User: The target is an HTH hxlR-type domain-containing protein from the Asgard group.

Target sequence: MTGRTKEDVERCPVFAASRILGKRWSILIIQVLLRPEAIIGMRFNDLHKELSWISPKVLTQRLRELQESGIISRDVDASSIPPKVWYTLTEKGRDLGPTLETMQAWGMKHGGRVVAVCLSKGFEHCHECQH

Starting antibody Fv, numbered sequentially along each chain: VH: EVQLVQSGAEVKKPGASVKVSCKASGYTFTDYYMYWVRQAPGQGLEWIGEIFPSDGSTNFNEKFKSRATLTVDTSTSTAYLELSSLRSEDTAVYYCARLGPSDYWGQGTLVTVSS VL: DIQMTQSPSSLSASVGDRVTITCKASQNVSYKVAWFQQKPGKAPKGLIRSARILQSGVPSRFSGSGSGTDFTLTISSLQPEDFATYYCQQNFDKVYTFGQGTKVEIK

Folding the sequences together gives this model.
Amino acid sequence: MTGRTKEDVERCPVFAASRILGKRWSILIIQVLLRPEAIIGMRFNDLHKELSWISPKVLTQRLRELQESGIISRDVDASSIPPKVWYTLTEKGRDLGPTLETMQAWGMKHGGRVVAVCLSKGFEHCHECQH
Amino acid sequence: EVQLVQSGAEVKKPGASVKVSCKASGYTFTDYYMYWVRQAPGQGLEWIGEIFPSDGSTNFNEKFKSRATLTVDTSTSTAYLELSSLRSEDTAVYYCARLGPSDYWGQGTLVTVSS
Amino acid sequence: DIQMTQSPSSLSASVGDRVTITCKASQNVSYKVAWFQQKPGKAPKGLIRSARILQSGVPSRFSGSGSGTDFTLTISSLQPEDFATYYCQQNFDKVYTFGQGTKVEIK
């Protein structure tokens, strides 16, 4: 009996989620897009303003990877001149919200320092308590 | 153990104000929002607003925004709701609550407004 | 404000029945719905947060589902202690709103 192949592991749902969540900054992009003001979508510059320490090149790459994973959609409003581009969470992406909140609960129990807004408001508001 | 203990029942006349207290114990008061909810007799739950004790920031149901004041005293771990210009329809049980991954509710404070 | 509409407003059921209560939001609230139980003369008690996360100490017969605008609370096998009024609440917006309540009565 052989052990699991790489293909078997790559079909594991937990592994698939870890590939998305394990990328640098990807969780923070999802956090911003989970906020109420982001429900209709965000422009690149608005996202970058919230994540200003991330270079535009890196942010572009992360957004592409999240889009390729089906977590966000990139929607072009070609009726505008110039065309407007919007990034929104897909249904698949929004469904990560409760999953990340259970990770947050684990981190609050085991992680030491606790971000107060996360204790009350949830994952999408953790940045509001940063110092 | 987490406890929220509210002040006792109040009877007020229309036009008066009421101030309900909520003393928290068993947790770090400044780490959590405090929520205020009321329930008129035989009616459902109605959210009034919230306060973050660390910085005093608030959000309100628009219905109450002009008449409600939320404050905290962090030295006594006590939250306060003050409701002014009382009317008979303000007769309700007023609750404080800490909501989130765990929820805790005060026992409720009946405020009766009668002429 | 985001309106939360519960269905039904009341129901009668027997011990052991499967009970479902629905809650519809007037606009997309993502997964940010909580469910509360209240018995007469008592403060509300949290059952479910974030649409499907069971609060601590809540029996596993309670479950929640839904996203966007349509949410469901299910009690898989109703027990005598479950006769109460149930409220949904959206906590997506800065201004939270409750549903009007669903009273579950003994048949």

Advisor: Every structure and binding outcome here comes from prediction rather than measurement.

User: What does VH Pro101Asn do?

Advisor: It is predicted to boost binding, and becomes the parent. In CDR-H3, proline packs against target Leu119, whereas asparagine forms a backbone-to-backbone hydrogen bond with it. Proline has no backbone NH, so replacing it plausibly allows this pairing. Elsewhere, VL Tyr31 stops packing on target Glu101.

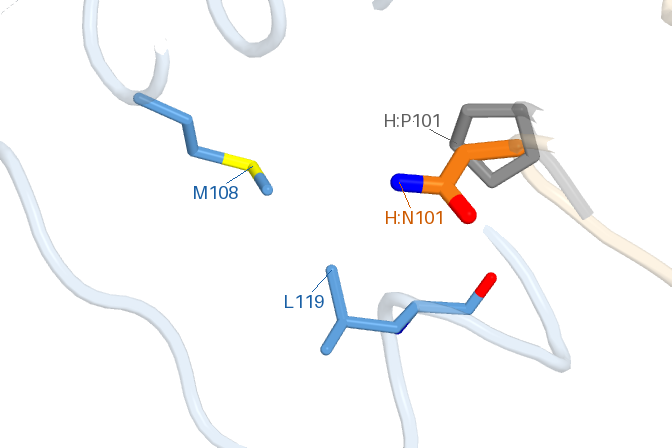
VH Pro101Asn near target Met108 and Leu119, with the old side chain gray, the new one orange and target residues blue. Each close-up shows one of several predicted models, with close polar atoms joined by dashes; the discussion ignores those that don't recur across predictions.

User: And VH Glu50Trp + VL Ser50Leu?

Advisor: Predicted binding is much weaker, with no reliable pose. In the parent, VH Glu50 forms a salt bridge with target Lys121, and VL Ser50 hydrogen-bonds to target Glu101. Both edits put hydrophobic groups beside charges, and either could be responsible.

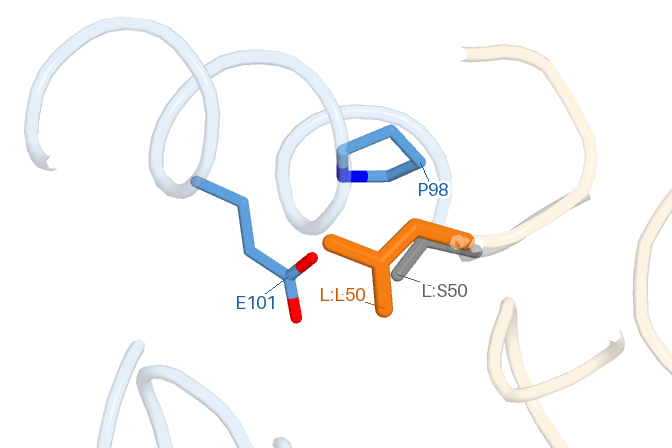
VL Ser50Leu, overlaid on the parent's pose, near target Pro98 and Glu101.

User: What about VH Tyr33Pro + VL Ser30Gly + VL Ser50His?

Advisor: This variant is predicted to bind far more weakly and cannot be placed confidently. VH Tyr33, in CDR-H1, packs against target Val117, Ser120 and Lys121, with a backbone hydrogen bond to Ser120 that proline could disrupt. VL Ser50's bond to target Glu101 is also at stake, while VL Ser30 only grazes the target.

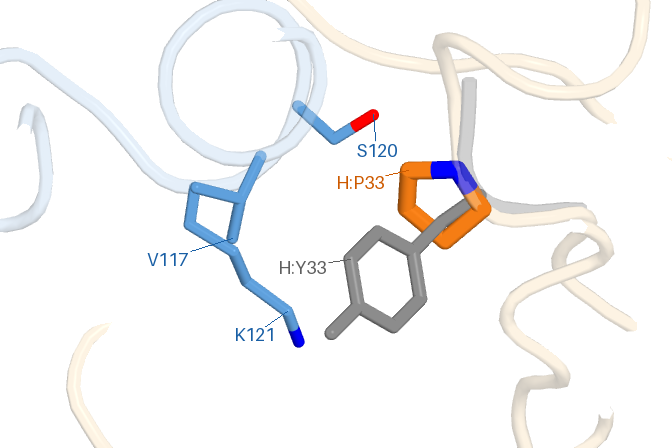
VH Tyr33Pro, overlaid on the parent's pose, near target Val117, Ser120 and Lys121.

User: How does VH Asn101Pro + VL Ser30Thr fare?

Advisor: It is predicted to diminish binding sharply, leaving the pose uncertain. Restoring proline probably removes the backbone bond to target Leu119. Yet the starting design has an interface with that proline, so the branched threonine near target Ile39 and Arg94 may contribute.

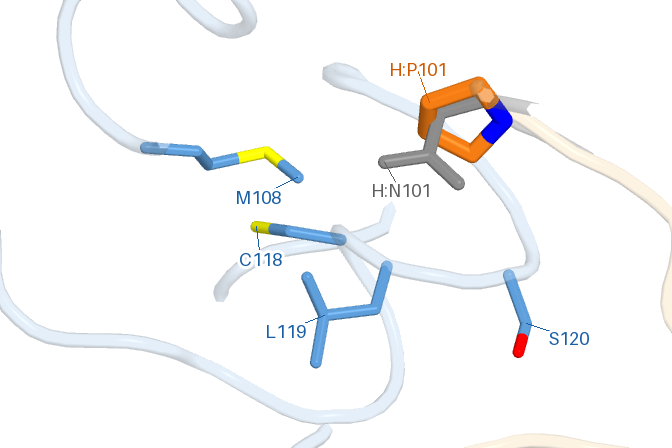
VH Asn101Pro near target Met108, Cys118, Leu119 and Ser120.

User: And VL Asn28Trp alone?

Advisor: Predicted binding is far weaker, and no dependable pose emerges. The CDR-L1 asparagine rests against target Ile39. Tryptophan may be too bulky there, though the contacts do not establish why.

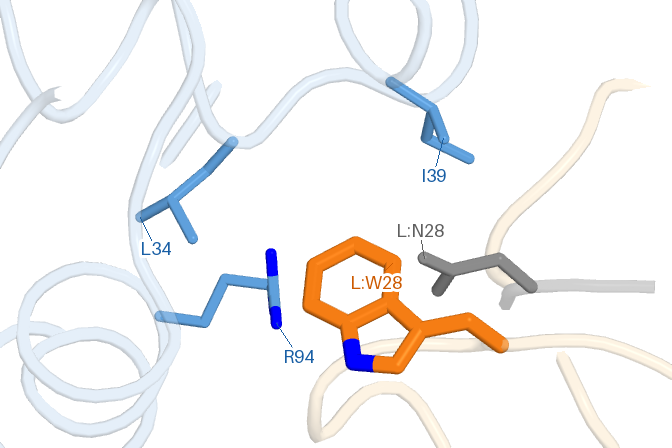
VL Asn28Trp near target Leu34, Ile39 and Arg94.

User: What happens with VH Tyr32Lys + VH Phe52Tyr + VL Tyr31His?

Advisor: The variant is predicted to bind much more weakly, without a trustworthy pose. In the parent, VH Tyr32 packs on target Leu119, VH Phe52 on target Ala116, and VL Tyr31 on target Leu34, Gly97 and Pro98. More polar replacements may suit these nonpolar surfaces poorly, but no single edit can be blamed.

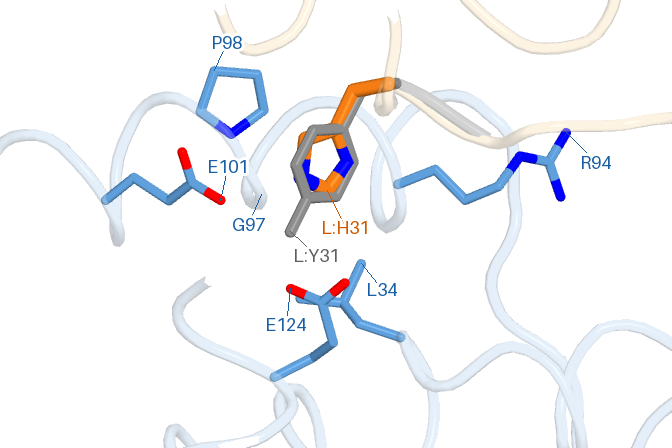
VL Tyr31His, overlaid on the parent's pose, near target Leu34, Arg94, Gly97, Pro98, Glu101 and Glu124.

User: How about VL Asn28His + VL Tyr31Phe + VL Phe92Trp?

Advisor: Predicted binding is stronger, and this becomes the parent. VL His28 keeps the contact with target Ile39 and adds Arg94. In CDR-L3, Trp92 extends the packing on target Pro36 and Ile39 to Arg35. VL Phe31 stays on target Gly97 and Pro98 but loses tyrosine's Leu34 contact and hydrogen bond to Glu124. VL Ser30 also gains a hydrogen bond to target Arg94. Broader packing may outweigh the losses, though the edits cannot be credited separately.

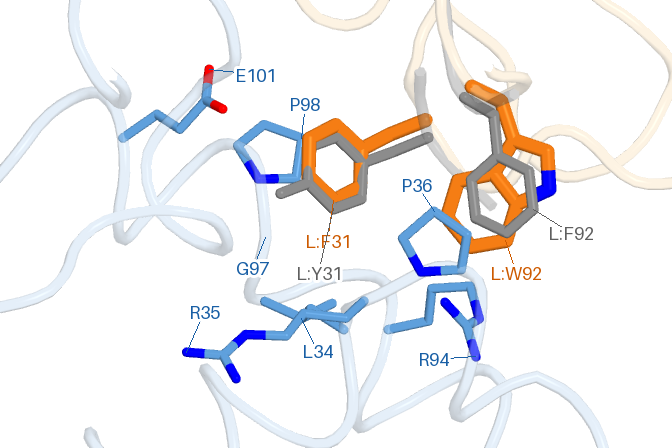
VL Tyr31Phe and VL Phe92Trp near target Leu34, Arg35, Pro36, Arg94, Gly97, Pro98 and Glu101.

User: What does VH Tyr33Lys do?

Advisor: It is predicted to diminish binding greatly, and the pose becomes unreliable. Lysine gives up the ring lying against target Val117, Ser120 and Lys121, and brings a positive charge near Lys121. With only this position changed, the tyrosine side chain appears important.

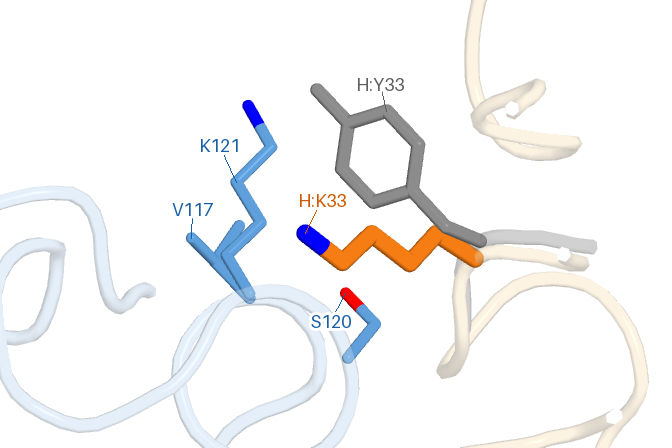
VH Tyr33Lys near target Val117, Ser120 and Lys121.

User: And VH Tyr35Thr?

Advisor: Predicted binding is about the same, so the parent stays. This CDR-H1 tyrosine only brushes target Ser120 and Lys121, and threonine makes no lasting contact. VH Tyr33 also loses its packing on target Val117, apparently at little cost.

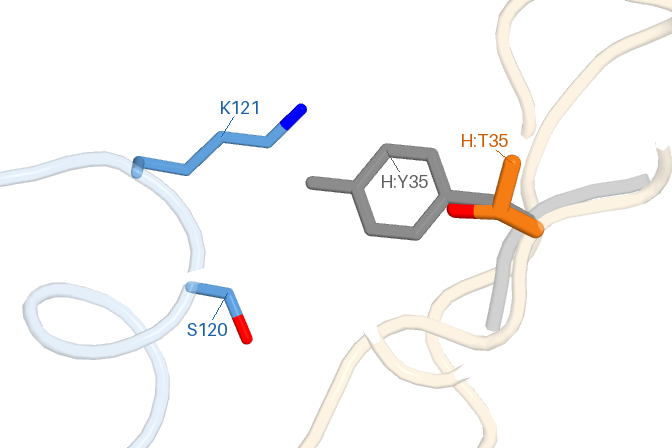
VH Tyr35Thr near target Ser120 and Lys121.

User: What about VH Tyr32His + VH Phe52Ile?

Advisor: The pair is predicted to bind more tightly and becomes the parent. VH His32 packs on target Leu119 as tyrosine does, while VH Ile52, in CDR-H2, gives up phenylalanine's contacts with target Ala116 and Val117. Elsewhere, VH Tyr35 gains a hydrogen bond to the backbone of target Ser120, and VL Phe31 reaches target Leu34. The smaller side chains may let the Fv settle differently, but the edited residues' own contacts do not explain the gain.

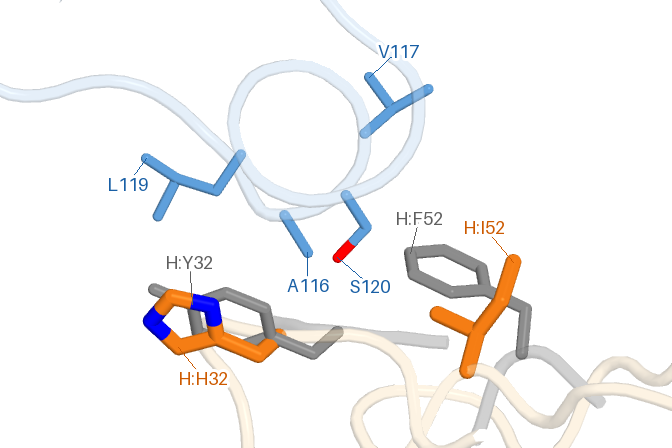
VH Tyr32His and VH Phe52Ile near target Ala116, Val117, Leu119 and Ser120.

User: How does VH Tyr35Leu + VH Glu50Gln + VL Ser50Lys do?

Advisor: Predicted binding is much weaker, with no convincing pose. Leucine cannot make VH Tyr35's bond to target Ser120, glutamine lacks the charge for the salt bridge with target Lys121, and lysine replaces VL Ser50's short link to target Glu101. Lysine could complement that glutamate but may be too long. Their effects cannot be separated.

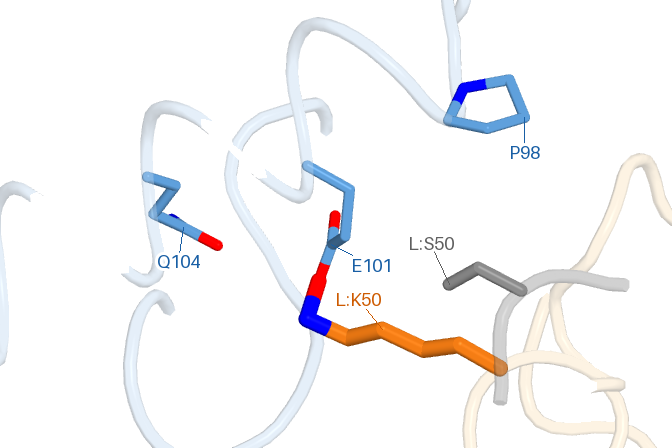
VL Ser50Lys near target Pro98, Glu101 and Gln104.

User: And VH Gly100Lys + VL Ser30Glu?

Advisor: This is predicted to diminish binding steeply, leaving the placement in doubt. VH Gly100 skims target Leu119 and Ser120, where lysine may lack room. VL Ser30 packs against and hydrogen-bonds to target Arg94, and glutamate, despite its complementary charge, may not fit the same way.

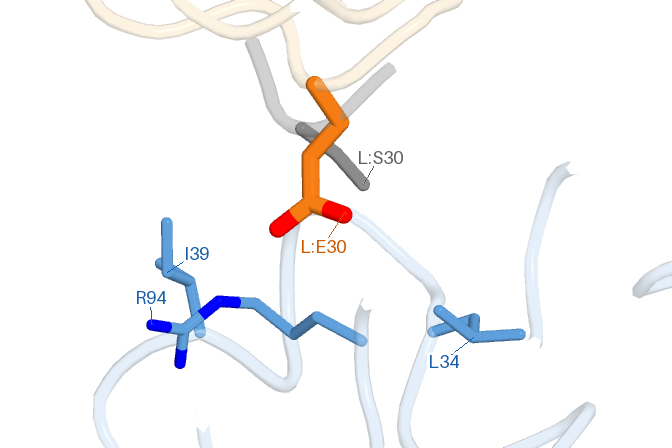
VL Ser30Glu near target Leu34, Ile39 and Arg94.

User: What comes of VH Tyr33Met + VL Ser30Trp + VL Tyr96Gln?

Advisor: It is predicted to bind far more weakly, and no pose is credible. Methionine replaces a ring that now spans target Ala116, Val117, Ser120 and Lys121. The VL edits remove the hydroxyls that bond to target Arg94 and Lys121, respectively. Any of these losses could matter.

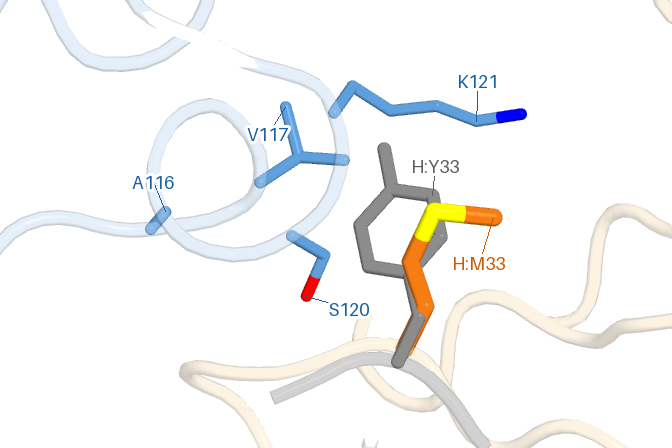
VH Tyr33Met near target Ala116, Val117, Ser120 and Lys121.

User: What about VH Tyr33Ser alone?

Advisor: Predicted binding is again far weaker, with an uncertain pose. Serine adds no charge and could in principle keep the backbone bond to target Ser120, so the likely cost is losing the ring's broad packing.

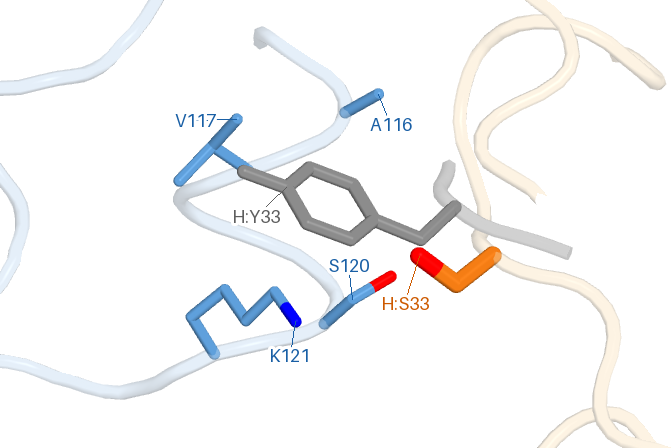
VH Tyr33Ser near target Ala116, Val117, Ser120 and Lys121.

User: And VH His32Asn + VH Tyr33Asn + VL Tyr96Asp?

Advisor: The combination is predicted to diminish binding heavily and yields no dependable pose. The asparagines replace rings that pack on target Leu119 and the surface around Ser120. Aspartate could attract target Lys121 but may be too short to replace VL Tyr96's hydrogen bond. Judging by the single edits, losing VH Tyr33 could suffice.

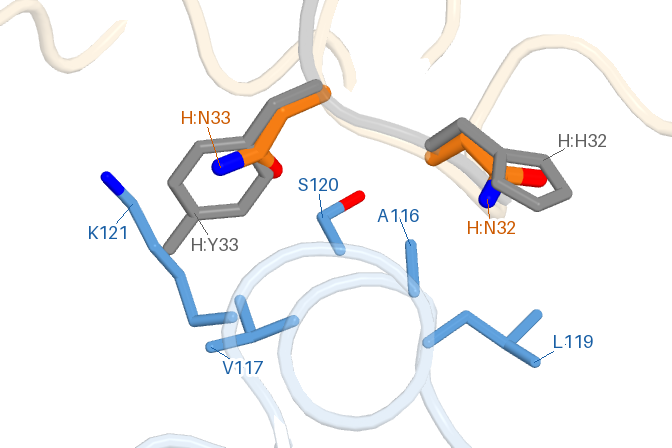
VH Tyr33Asn and VH His32Asn near target Ala116, Val117, Leu119, Ser120 and Lys121.

User: What does VH Tyr35His do?

Advisor: Predicted binding is essentially unchanged, and the parent stays. Histidine loses tyrosine's hydrogen bond to the backbone of target Ser120 and makes no persistent contact, suggesting that bond contributes little.

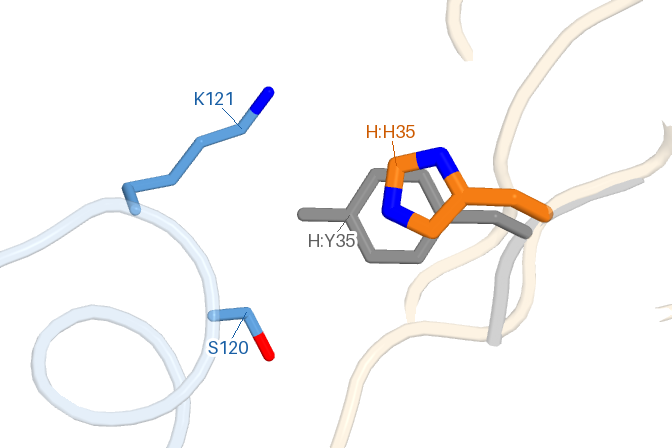
VH Tyr35His near target Ser120 and Lys121.

User: Which design is best overall?

Advisor: The one carrying VH Tyr32His + VH Phe52Ile + VH Pro101Asn + VL Asn28His + VL Tyr31Phe + VL Phe92Trp. It is predicted to bind far more tightly than the starting design, with a confidently modelled interface.

Its sequence: VH: EVQLVQSGAEVKKPGASVKVSCKASGYTFTDHYMYWVRQAPGQGLEWIGEIIPSDGSTNFNEKFKSRATLTVDTSTSTAYLELSSLRSEDTAVYYCARLGNSDYWGQGTLVTVSS VL: DIQMTQSPSSLSASVGDRVTITCKASQHVSFKVAWFQQKPGKAPKGLIRSARILQSGVPSRFSGSGSGTDFTLTISSLQPEDFATYYCQQNWDKVYTFGQGTKVEIK

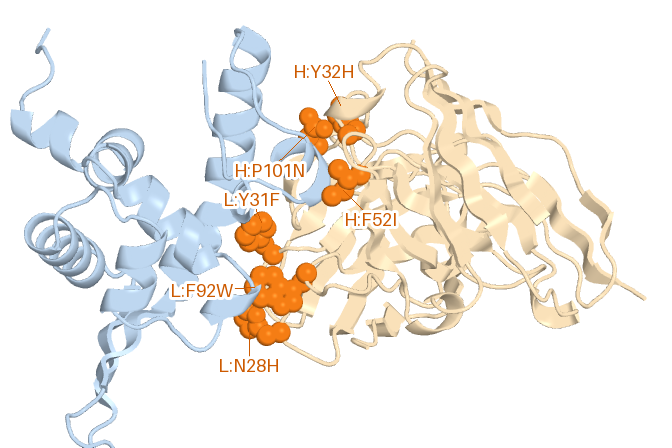
The whole final complex, with the target pale blue, the binder pale orange and side chains that differ from the start as orange spheres.

User: What does this target want from a binder?

Advisor: Around target Ala116 to Lys121, the predictions favor tyrosine at VH 33, a ring at VH 32, and a backbone at VH 101 free to bond with Leu119. Target Lys121 is met by the acidic VH Glu50 and the hydroxyl of VL Tyr96, although neither is changed in isolation.

On the VL side, they favor rings: His28 and Trp92 around target Ile39, and Phe31 on target Leu34, Gly97 and Pro98. Small hydroxyl side chains at VL 30 and 50 bond to target Arg94 and Glu101. The positive VL Lys32, Arg49 and Arg52 pair with acidic target Glu101, Glu124 and Asp95, and VL Ile53 covers target Pro98 and Thr102, though these positions go untested.

VH 35 tolerates threonine or histidine, and VH 52 needs no steady target contact. The predictions most clearly disfavor losing the VH Tyr33 ring or placing tryptophan at VL 28. On evidence from combined edits only, they also disfavor neutralizing VH Glu50, returning proline to VH 101, and enlarging VH Gly100, VL Ser30 or VL Ser50.